Biochemist: The target is an archaeal transcription regulator AsnC/Lrp ligand binding domain-containing protein, and the binder is an antibody Fv.

Target sequence: MVRGHILITTAPGEMRDIRERIESLSNIKSVEMVTGPYDLIAQAEAEDLSTLTSTVLDNIRHITGVLDTTTCVVIE

Starting design: VH: QVQLVQSGAEVKKPGASVKVSCKASGYTFDKYAINWVRQAPRQGLEWMGMILPGNGYTRYAQKFKDRVTMTRDTSTSTVYMELSSLRSEDTAVYYCARAARYGYLDYIAYWGQGTLVTVSS VL: DIVMTQTPLSLSVTPGQPASISCRSSESLTLPDGNSLLYWYLHKPGQPPQLLIYLASNRASGVPDRFSGSGSGTDFTLKISRVEAEDVGVYYCMQTYDRPDTFGGGTKVEIK

Backbone model:
Amino acid sequence: MVRGHILITTAPGEMRDIRERIESLSNIKSVEMVTGPYDLIAQAEAEDLSTLTSTVLDNIRHITGVLDTTTCVVIE
Amino acid sequence: QVQLVQSGAEVKKPGASVKVSCKASGYTFDKYAINWVRQAPRQGLEWMGMILPGNGYTRYAQKFKDRVTMTRDTSTSTVYMELSSLRSEDTAVYYCARAARYGYLDYIAYWGQGTLVTVSS
Amino acid sequence: DIVMTQTPLSLSVTPGQPASISCRSSESLTLPDGNSLLYWYLHKPGQPPQLLIYLASNRASGVPDRFSGSGSGTDFTLKISRVEAEDVGVYYCMQTYDRPDTFGGGTKVEIK
Repeated sequence: MVRGHILITTAPGEMRDIRERIESLSNIKSVEMVTGPYDLIAQAEAEDLSTLTSTVLDNIRHITGVLDTTTCVVIE
Repeated sequence: QVQLVQSGAEVKKPGASVKVSCKASGYTFDKYAINWVRQAPRQGLEWMGMILPGNGYTRYAQKFKDRVTMTRDTSTSTVYMELSSLRSEDTAVYYCARAARYGYLDYIAYWGQGTLVTVSS
Repeated sequence: DIVMTQTPLSLSVTPGQPASISCRSSESLTLPDGNSLLYWYLHKPGQPPQLLIYLASNRASGVPDRFSGSGSGTDFTLKISRVEAEDVGVYYCMQTYDRPDTFGGGTKVEIK
């Protein structure tokens, strides 16, 4: 199993809607609205790095209002 | 019923600007994106950009980025598309179109009737 | 930009006969989860465009079951099992995989 933190910026005022859409995705364990340079942090868990990457590239970045993503893969 | 009613046809000279309105009804205005798509004579459909009416966020196709402005007025449930520095090749029917959702994805589902903009010298 | 190529450019169909329209994209439109970001629209003269098929194969609400979409990757097909007079118009495929959204060049369907 591979874990990742997905750091997400959203269009202004879209955080709650985008949180709900991301929470509906496979491999997403939780999504939190945060302060700072990002708007949301999603906790992801997948069988392998390829599946984790596709969750970001194929699902999250295709949600209307998602501006940018940064994936931090857990290495421990 | 979702309805998008656009302003009437316009004739413009090269170098002018046009502002097309799109009045939405039959749904929660702030909830769904509005896209703008045009069709020039004997041409296909061309996506110009979109607006999120709840907050005013816009994304424009690179081709139009320097000439297009999309705005909204939430009190009248109306979005606007303004295209400046018009050229003859901007002669087209301009459509507004509302998104619908399937899971996490949005797609263009409901279209306005179109607004013919003619640019002639 | 993703290029969408439709064939044929036009079809003349006898009423009650099937029709098939091809749409090919310059890049794959299919996400690893199996969703294909490909859509079909019908544009009848004097009317706004109408959504027929979303995500390659799902009929939009109110669309008759004689319309079906299929395909994945770069190759997609719209089929009309029995063409009726009200099916006349120009059919477009469209993708949302990459911005800007792009449309095929259209396929005009008319009755012989």

How does this antibody sit on the target?

Structural biologist: Every structure and binding outcome here is a computational prediction, with no assay behind it. HC and LC mark the antibody's heavy and light chains, each numbered sequentially.

CDR-H3 lies across the target's helices. HC Arg101 forms a salt bridge with target Asp17, while HC Asp106 pairs with target Arg21 and hydrogen-bonds to Thr64. HC Tyr104 rests against target Leu25, Asn59 and Ile63. To one side, CDR-H2 meets target Ala11, Pro12, Glu14 and Leu67. To the other, LC Leu31, Leu37 and Tyr97 gather around target His62. Each candidate is compared with the parent, meaning the best design so far.

Biochemist: What does LC T96S do in CDR-L3?

Structural biologist: It is predicted to be neutral. Threonine only grazes target His62, and serine does the same, so the missing methyl group probably contributes little. The starting design remains the parent.

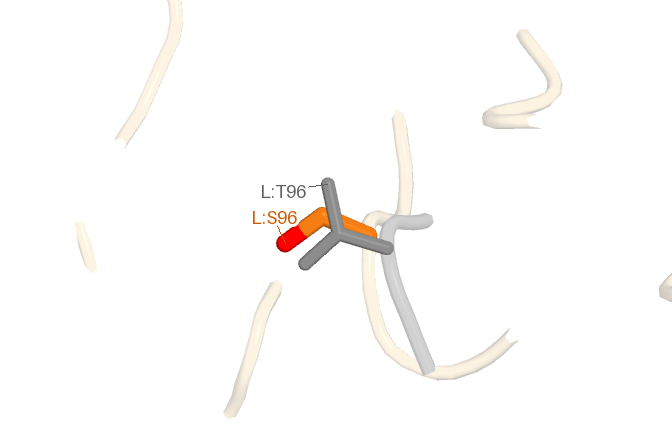
LC T96S, with no target residue near enough to draw; close-ups show the old side chain in gray, the new one in orange and target residues in blue. Only one of the repeated predictions is pictured each time, with dashes for its possible hydrogen bonds; the text counts only contacts that most of the models share.

Biochemist: What about HC R101W in CDR-H3?

Structural biologist: Predicted affinity is far lower. Arginine pairs with target Asp17 and lies against target Arg21, despite sharing its positive charge. Tryptophan offers a broad surface but cannot form the salt bridge. That is a plausible cause, although the candidate has no reliable pose in which to check it.

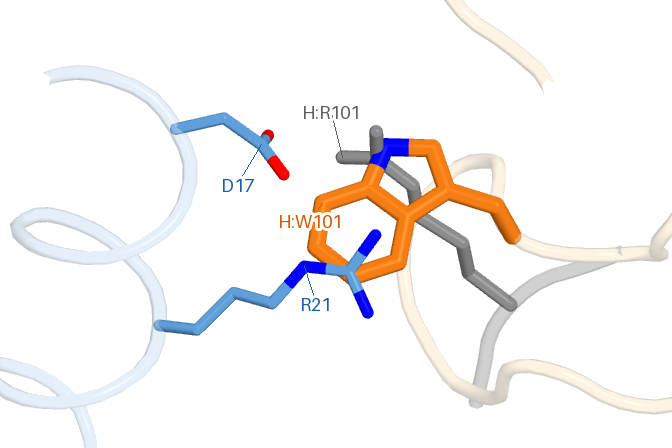
HC R101W overlaid on the parent's pose, with target Asp17 and Arg21.

Biochemist: And HC R101L/L105I together with LC L37V?

Structural biologist: That candidate is predicted to bind more weakly. In the parent, HC Arg101 supplies its salt bridge, HC Leu105 skims target Arg21 and His62, and LC Leu37 leans on that histidine. The new contacts are uncertain. Losing the charge and shortening the LC side chain could both matter, but the three changes cannot be separated.

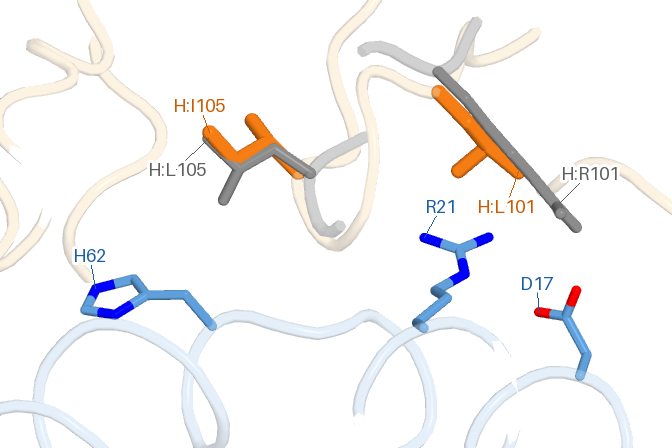
HC R101L/L105I overlaid on the parent's pose, with target Asp17, Arg21 and His62.

Biochemist: How does HC R101F fare alone?

Structural biologist: It is predicted to be strongly deleterious, and the antibody cannot be placed with confidence. Like tryptophan, phenylalanine has no charge to offer target Asp17. An aromatic ring seems a poor substitute for arginine's flexible chain and charged tip.

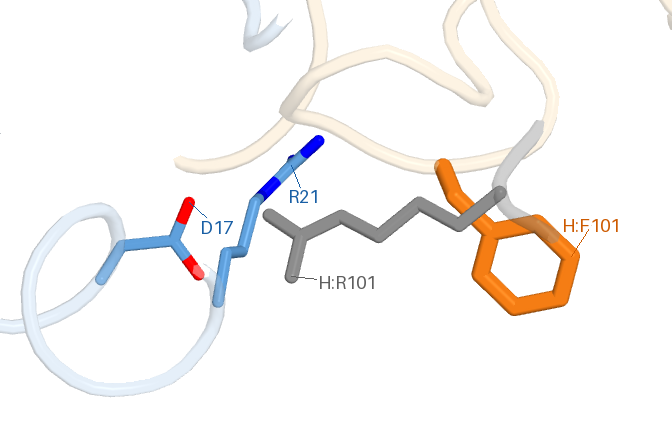
HC R101F superimposed on the parent's pose, beside target Asp17 and Arg21.

Biochemist: What happens with HC L52N/R101H/Y104W?

Structural biologist: Predicted affinity decreases sharply. The parent has HC Leu52 against target Glu14, HC Arg101 paired with target Asp17, and HC Tyr104 hydrogen-bonded to target Asn59. Asparagine is more polar than leucine, histidine is short and mostly uncharged, and tryptophan is bulkier than tyrosine and lacks its hydroxyl. Any of these could hurt, and there is no dependable pose to examine.

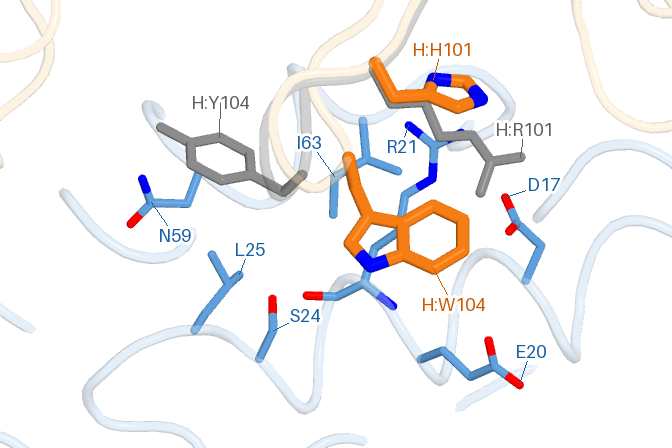
HC R101H/Y104W overlaid on the parent's pose, with target residues including Asp17, Arg21, Leu25, Asn59 and Ile63.

Biochemist: What about HC N55G in CDR-H2?

Structural biologist: Predicted affinity is far higher. Asparagine rests on target Pro12 and hydrogen-bonds to its backbone and to target Glu14, whereas glycine only brushes those residues. The lost contacts do not explain the gain. Glycine may allow a more comfortable turn in the loop, or avoid the cost of stripping water from an amide. This candidate becomes the parent.

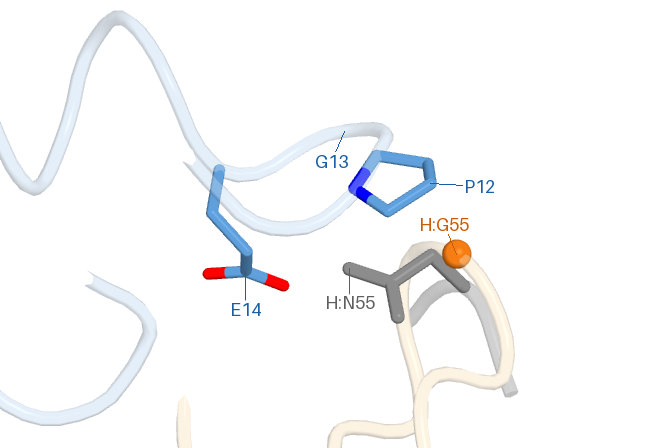
HC N55G beside target Pro12, Gly13 and Glu14.

Biochemist: On that parent, what does LC L31N do in CDR-L1?

Structural biologist: It is predicted to bind much more weakly. Leucine lies against target His62. Asparagine instead hydrogen-bonds to target Asn59 and His62, and the antibody shifts. My inference is that nonpolar cover for the histidine is worth more than these bonds, which must compete with water.

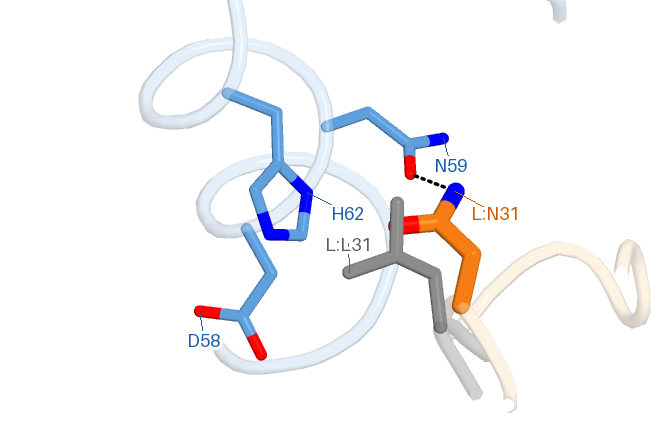
LC L31N with target Asp58, Asn59 and His62.

Biochemist: And HC L105F in CDR-H3?

Structural biologist: Predicted affinity decreases. Leucine makes glancing contact with target Arg21 and His62, while phenylalanine keeps only the light touch on Arg21. The larger, rigid ring gains no packing and may fit this space less well, so leucine stays.

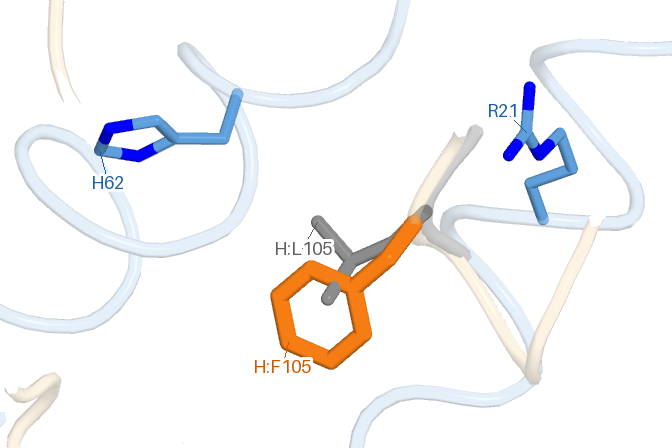
HC L105F near target Arg21 and His62.

Biochemist: How about LC P32S in CDR-L1?

Structural biologist: This candidate is predicted to bind more tightly. Proline sits against target Thr55 and Asp58, on a helix. Serine hydrogen-bonds to that aspartate through both backbone and side chain, using an amide hydrogen and a hydroxyl that proline lacks. The gain could come from those bonds or from releasing proline's constraint on the loop. LC P32S joins HC N55G in the parent.

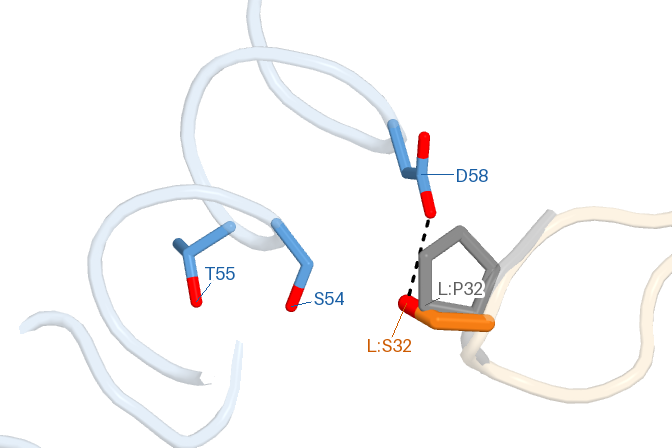
LC P32S alongside target Ser54, Thr55 and Asp58.

Biochemist: What does LC L37Y do in the same loop?

Structural biologist: It is predicted to be strongly deleterious. Leucine presses against target His62, but tyrosine finds no stable contact with the target. The pose moves, and LC Ser32 loses its hydrogen bonds to target Asp58. The ring may be too large for this spot, disturbing its neighbours as well.

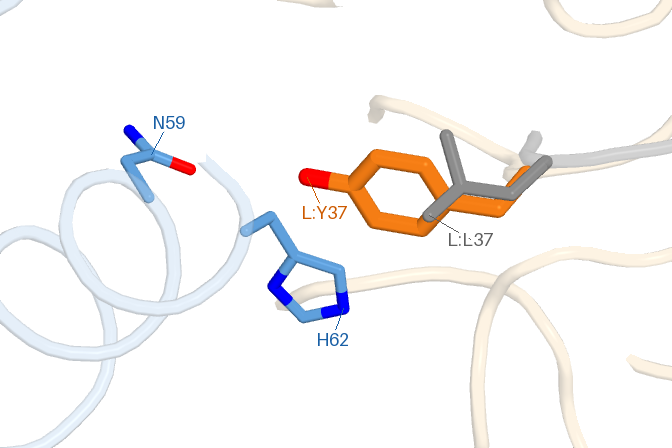
LC L37Y with target Asn59 and His62.

Biochemist: And HC D30T in CDR-H1?

Structural biologist: Predicted affinity is essentially unchanged. Neither residue makes a lasting contact with the target, which probably explains why removing the charge matters so little. The parent keeps its aspartate.

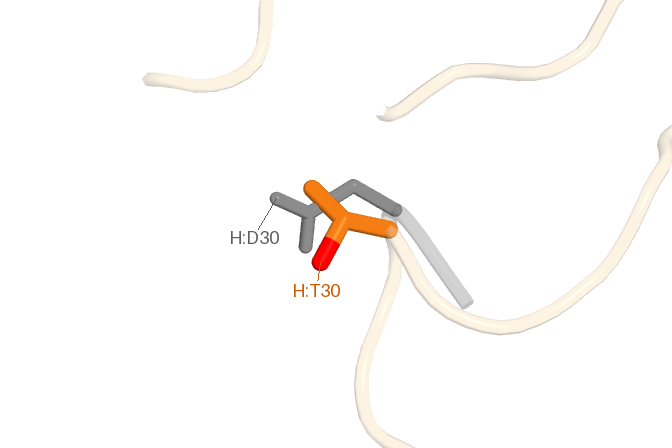
HC D30T, with no target residue close enough to be shown.

Biochemist: What is the outcome for HC R101D?

Structural biologist: Predicted affinity decreases greatly. In the parent's arrangement, aspartate would put a negative charge near target Asp17, replacing a salt bridge with likely repulsion. One might expect target Arg21 to welcome an acid, but no trustworthy pose emerges. Together with the other replacements, this suggests that the position needs arginine's reach and positive charge.

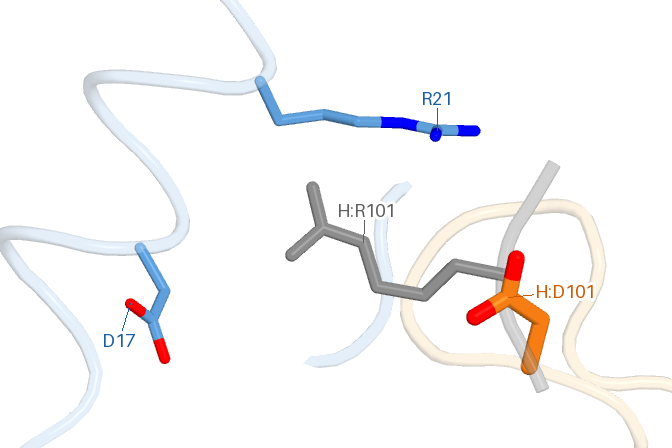
HC R101D with target Asp17 and Arg21.

Biochemist: What about LC L31D?

Structural biologist: It is predicted to bind far more weakly. In this parent, leucine contacts target Asp58 and His62. The candidate's placement is uncertain, but aspartate would remove nonpolar surface and bring a like charge toward target Asp58. Since uncharged asparagine also fares badly, repulsion is unlikely to be the whole reason.

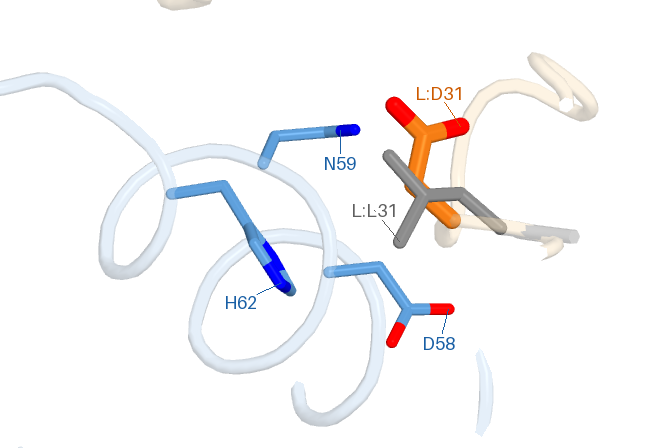
LC L31D overlaid on the parent's pose, with target Asp58, Asn59 and His62.

Biochemist: How does HC D106Y with LC L31Q/L37N compare?

Structural biologist: Predicted affinity is much lower. HC Asp106 provides a salt bridge to target Arg21 and a hydrogen bond to target Thr64, while both LC leucines flank target His62. The changes remove that charge and make both flanking residues polar. With simultaneous changes and no credible pose, I cannot apportion the loss.

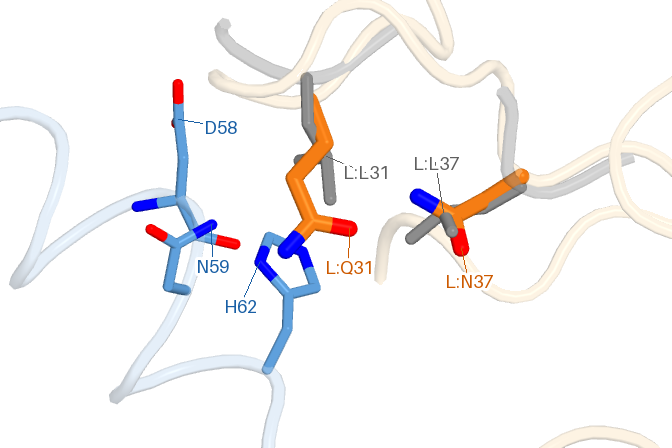
LC L31Q/L37N superimposed on the parent's pose, near target Asp58, Asn59 and His62.

Biochemist: What does HC Y104L do by itself?

Structural biologist: It is predicted to be highly deleterious. Leucine retains the backbone hydrogen bond to target Arg21 and still lies against target Leu25, Asn59 and Ile63, now against Arg21 too. What disappears is tyrosine's side-chain hydrogen bond to target Asn59. Hydrophobic contact alone therefore seems insufficient: the hydroxyl, the ring's shape or both appear to matter.

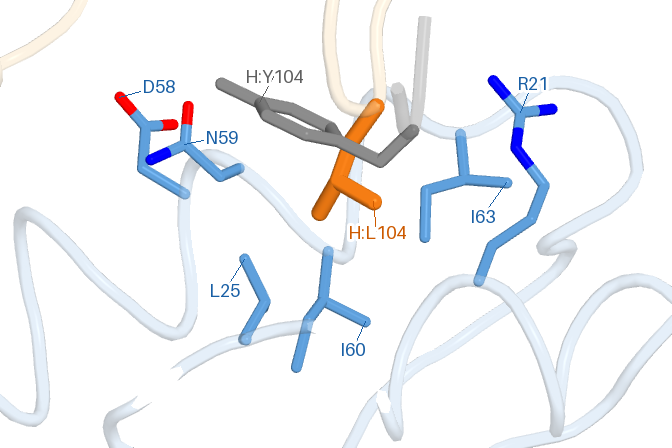
HC Y104L among target residues including Arg21, Leu25, Asn59 and Ile63.

Biochemist: And HC G54K/Y104S with LC Y97N?

Structural biologist: That combination is predicted to bind much more weakly. HC Lys54 only skirts target Gly13 and Glu14, much as glycine skirts Glu14, and LC Asn97 preserves the backbone hydrogen bond to target His62. HC Ser104 hydrogen-bonds to target Arg21 and Asn59 and still meets Ile63, but no longer reaches Leu25.

The antibody also shifts, breaking the contact of LC Leu31 with target His62 and the hydrogen bond from LC Asp33 to target Asn59. Losing the HC Tyr104 ring may contribute, though this candidate does not isolate it.

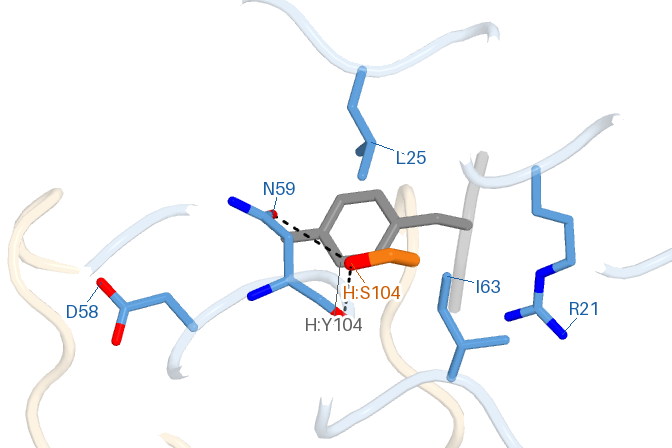
HC Y104S with target Arg21, Leu25, Asp58, Asn59 and Ile63.

Biochemist: What about HC M50Q with LC S32G/R99Y?

Structural biologist: Predicted affinity increases, and all three changes carry forward. HC Gln50, like methionine, only grazes target Thr64, and LC position 99 has no steady target partner before or after. LC Gly32 gives up serine's hydrogen bonds and lightly touches target Ser54, Thr55 and Asp58. Elsewhere, HC Leu105 settles against target His62, while LC Asp33 loses its hydrogen bond to target Asn59.

Closer packing around the histidine might help, but the contacts give no clear explanation and no single change earns the credit. The serine's bonds are evidently dispensable in this combination.

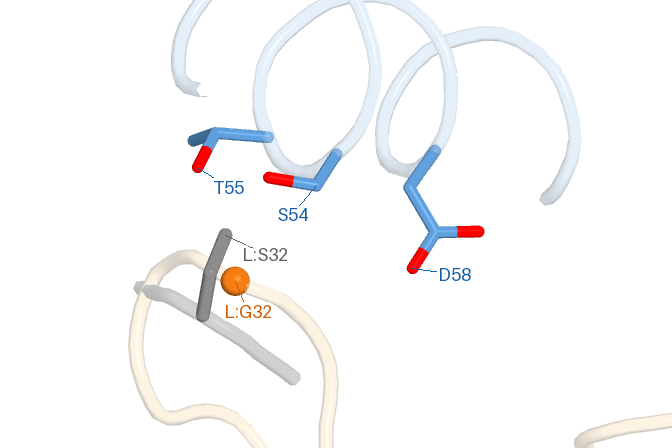
LC S32G alongside target Ser54, Thr55 and Asp58.

Biochemist: Which design comes out best overall?

Structural biologist: The one carrying HC M50Q/N55G and LC P32G/R99Y. Its predicted affinity is far higher than the starting design's, and its interface is modelled with confidence. The CDR-H3 salt bridges persist, and in CDR-H2, HC Leu52 and Pro53 rest against target Glu14, which also hydrogen-bonds to the backbone of HC Gly54.

Final design: VH: QVQLVQSGAEVKKPGASVKVSCKASGYTFDKYAINWVRQAPRQGLEWMGQILPGGGYTRYAQKFKDRVTMTRDTSTSTVYMELSSLRSEDTAVYYCARAARYGYLDYIAYWGQGTLVTVSS VL: DIVMTQTPLSLSVTPGQPASISCRSSESLTLGDGNSLLYWYLHKPGQPPQLLIYLASNRASGVPDRFSGSGSGTDFTLKISRVEAEDVGVYYCMQTYDYPDTFGGGTKVEIK

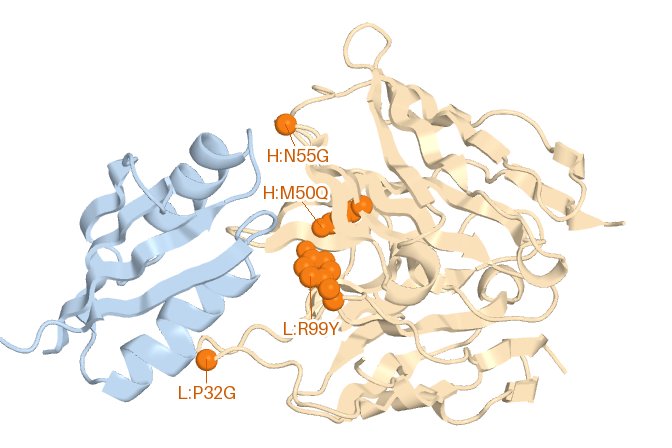
The whole final complex, with the target in pale blue, the binder in pale orange and side chains that differ from the start as orange spheres.

Biochemist: So what does this target want from a binder?

Structural biologist: The predictions favor a CDR-H3 with arginine at HC 101 to meet target Asp17, and tyrosine at HC 104 to cover target Leu25 and Ile63 while hydrogen-bonding to Asn59. HC Asp106 complements target Arg21, although its contribution is never isolated. Around target His62, they favor leucines at LC 31, LC 37 and HC 105.

At the edges, they favor small residues: glycine at HC 55, near target Pro12 and Glu14, and serine or glycine at LC 32, near target Asp58. The evidence for that second glycine comes only from a combination.

They argue against aromatic or acidic residues at HC 101, leucine at HC 104, polar residues at LC 31, and bulky rings at LC 37 or HC 105. Extra hydrogen bonds alone are a poor guide to predicted affinity here, especially when they replace nonpolar packing around target His62.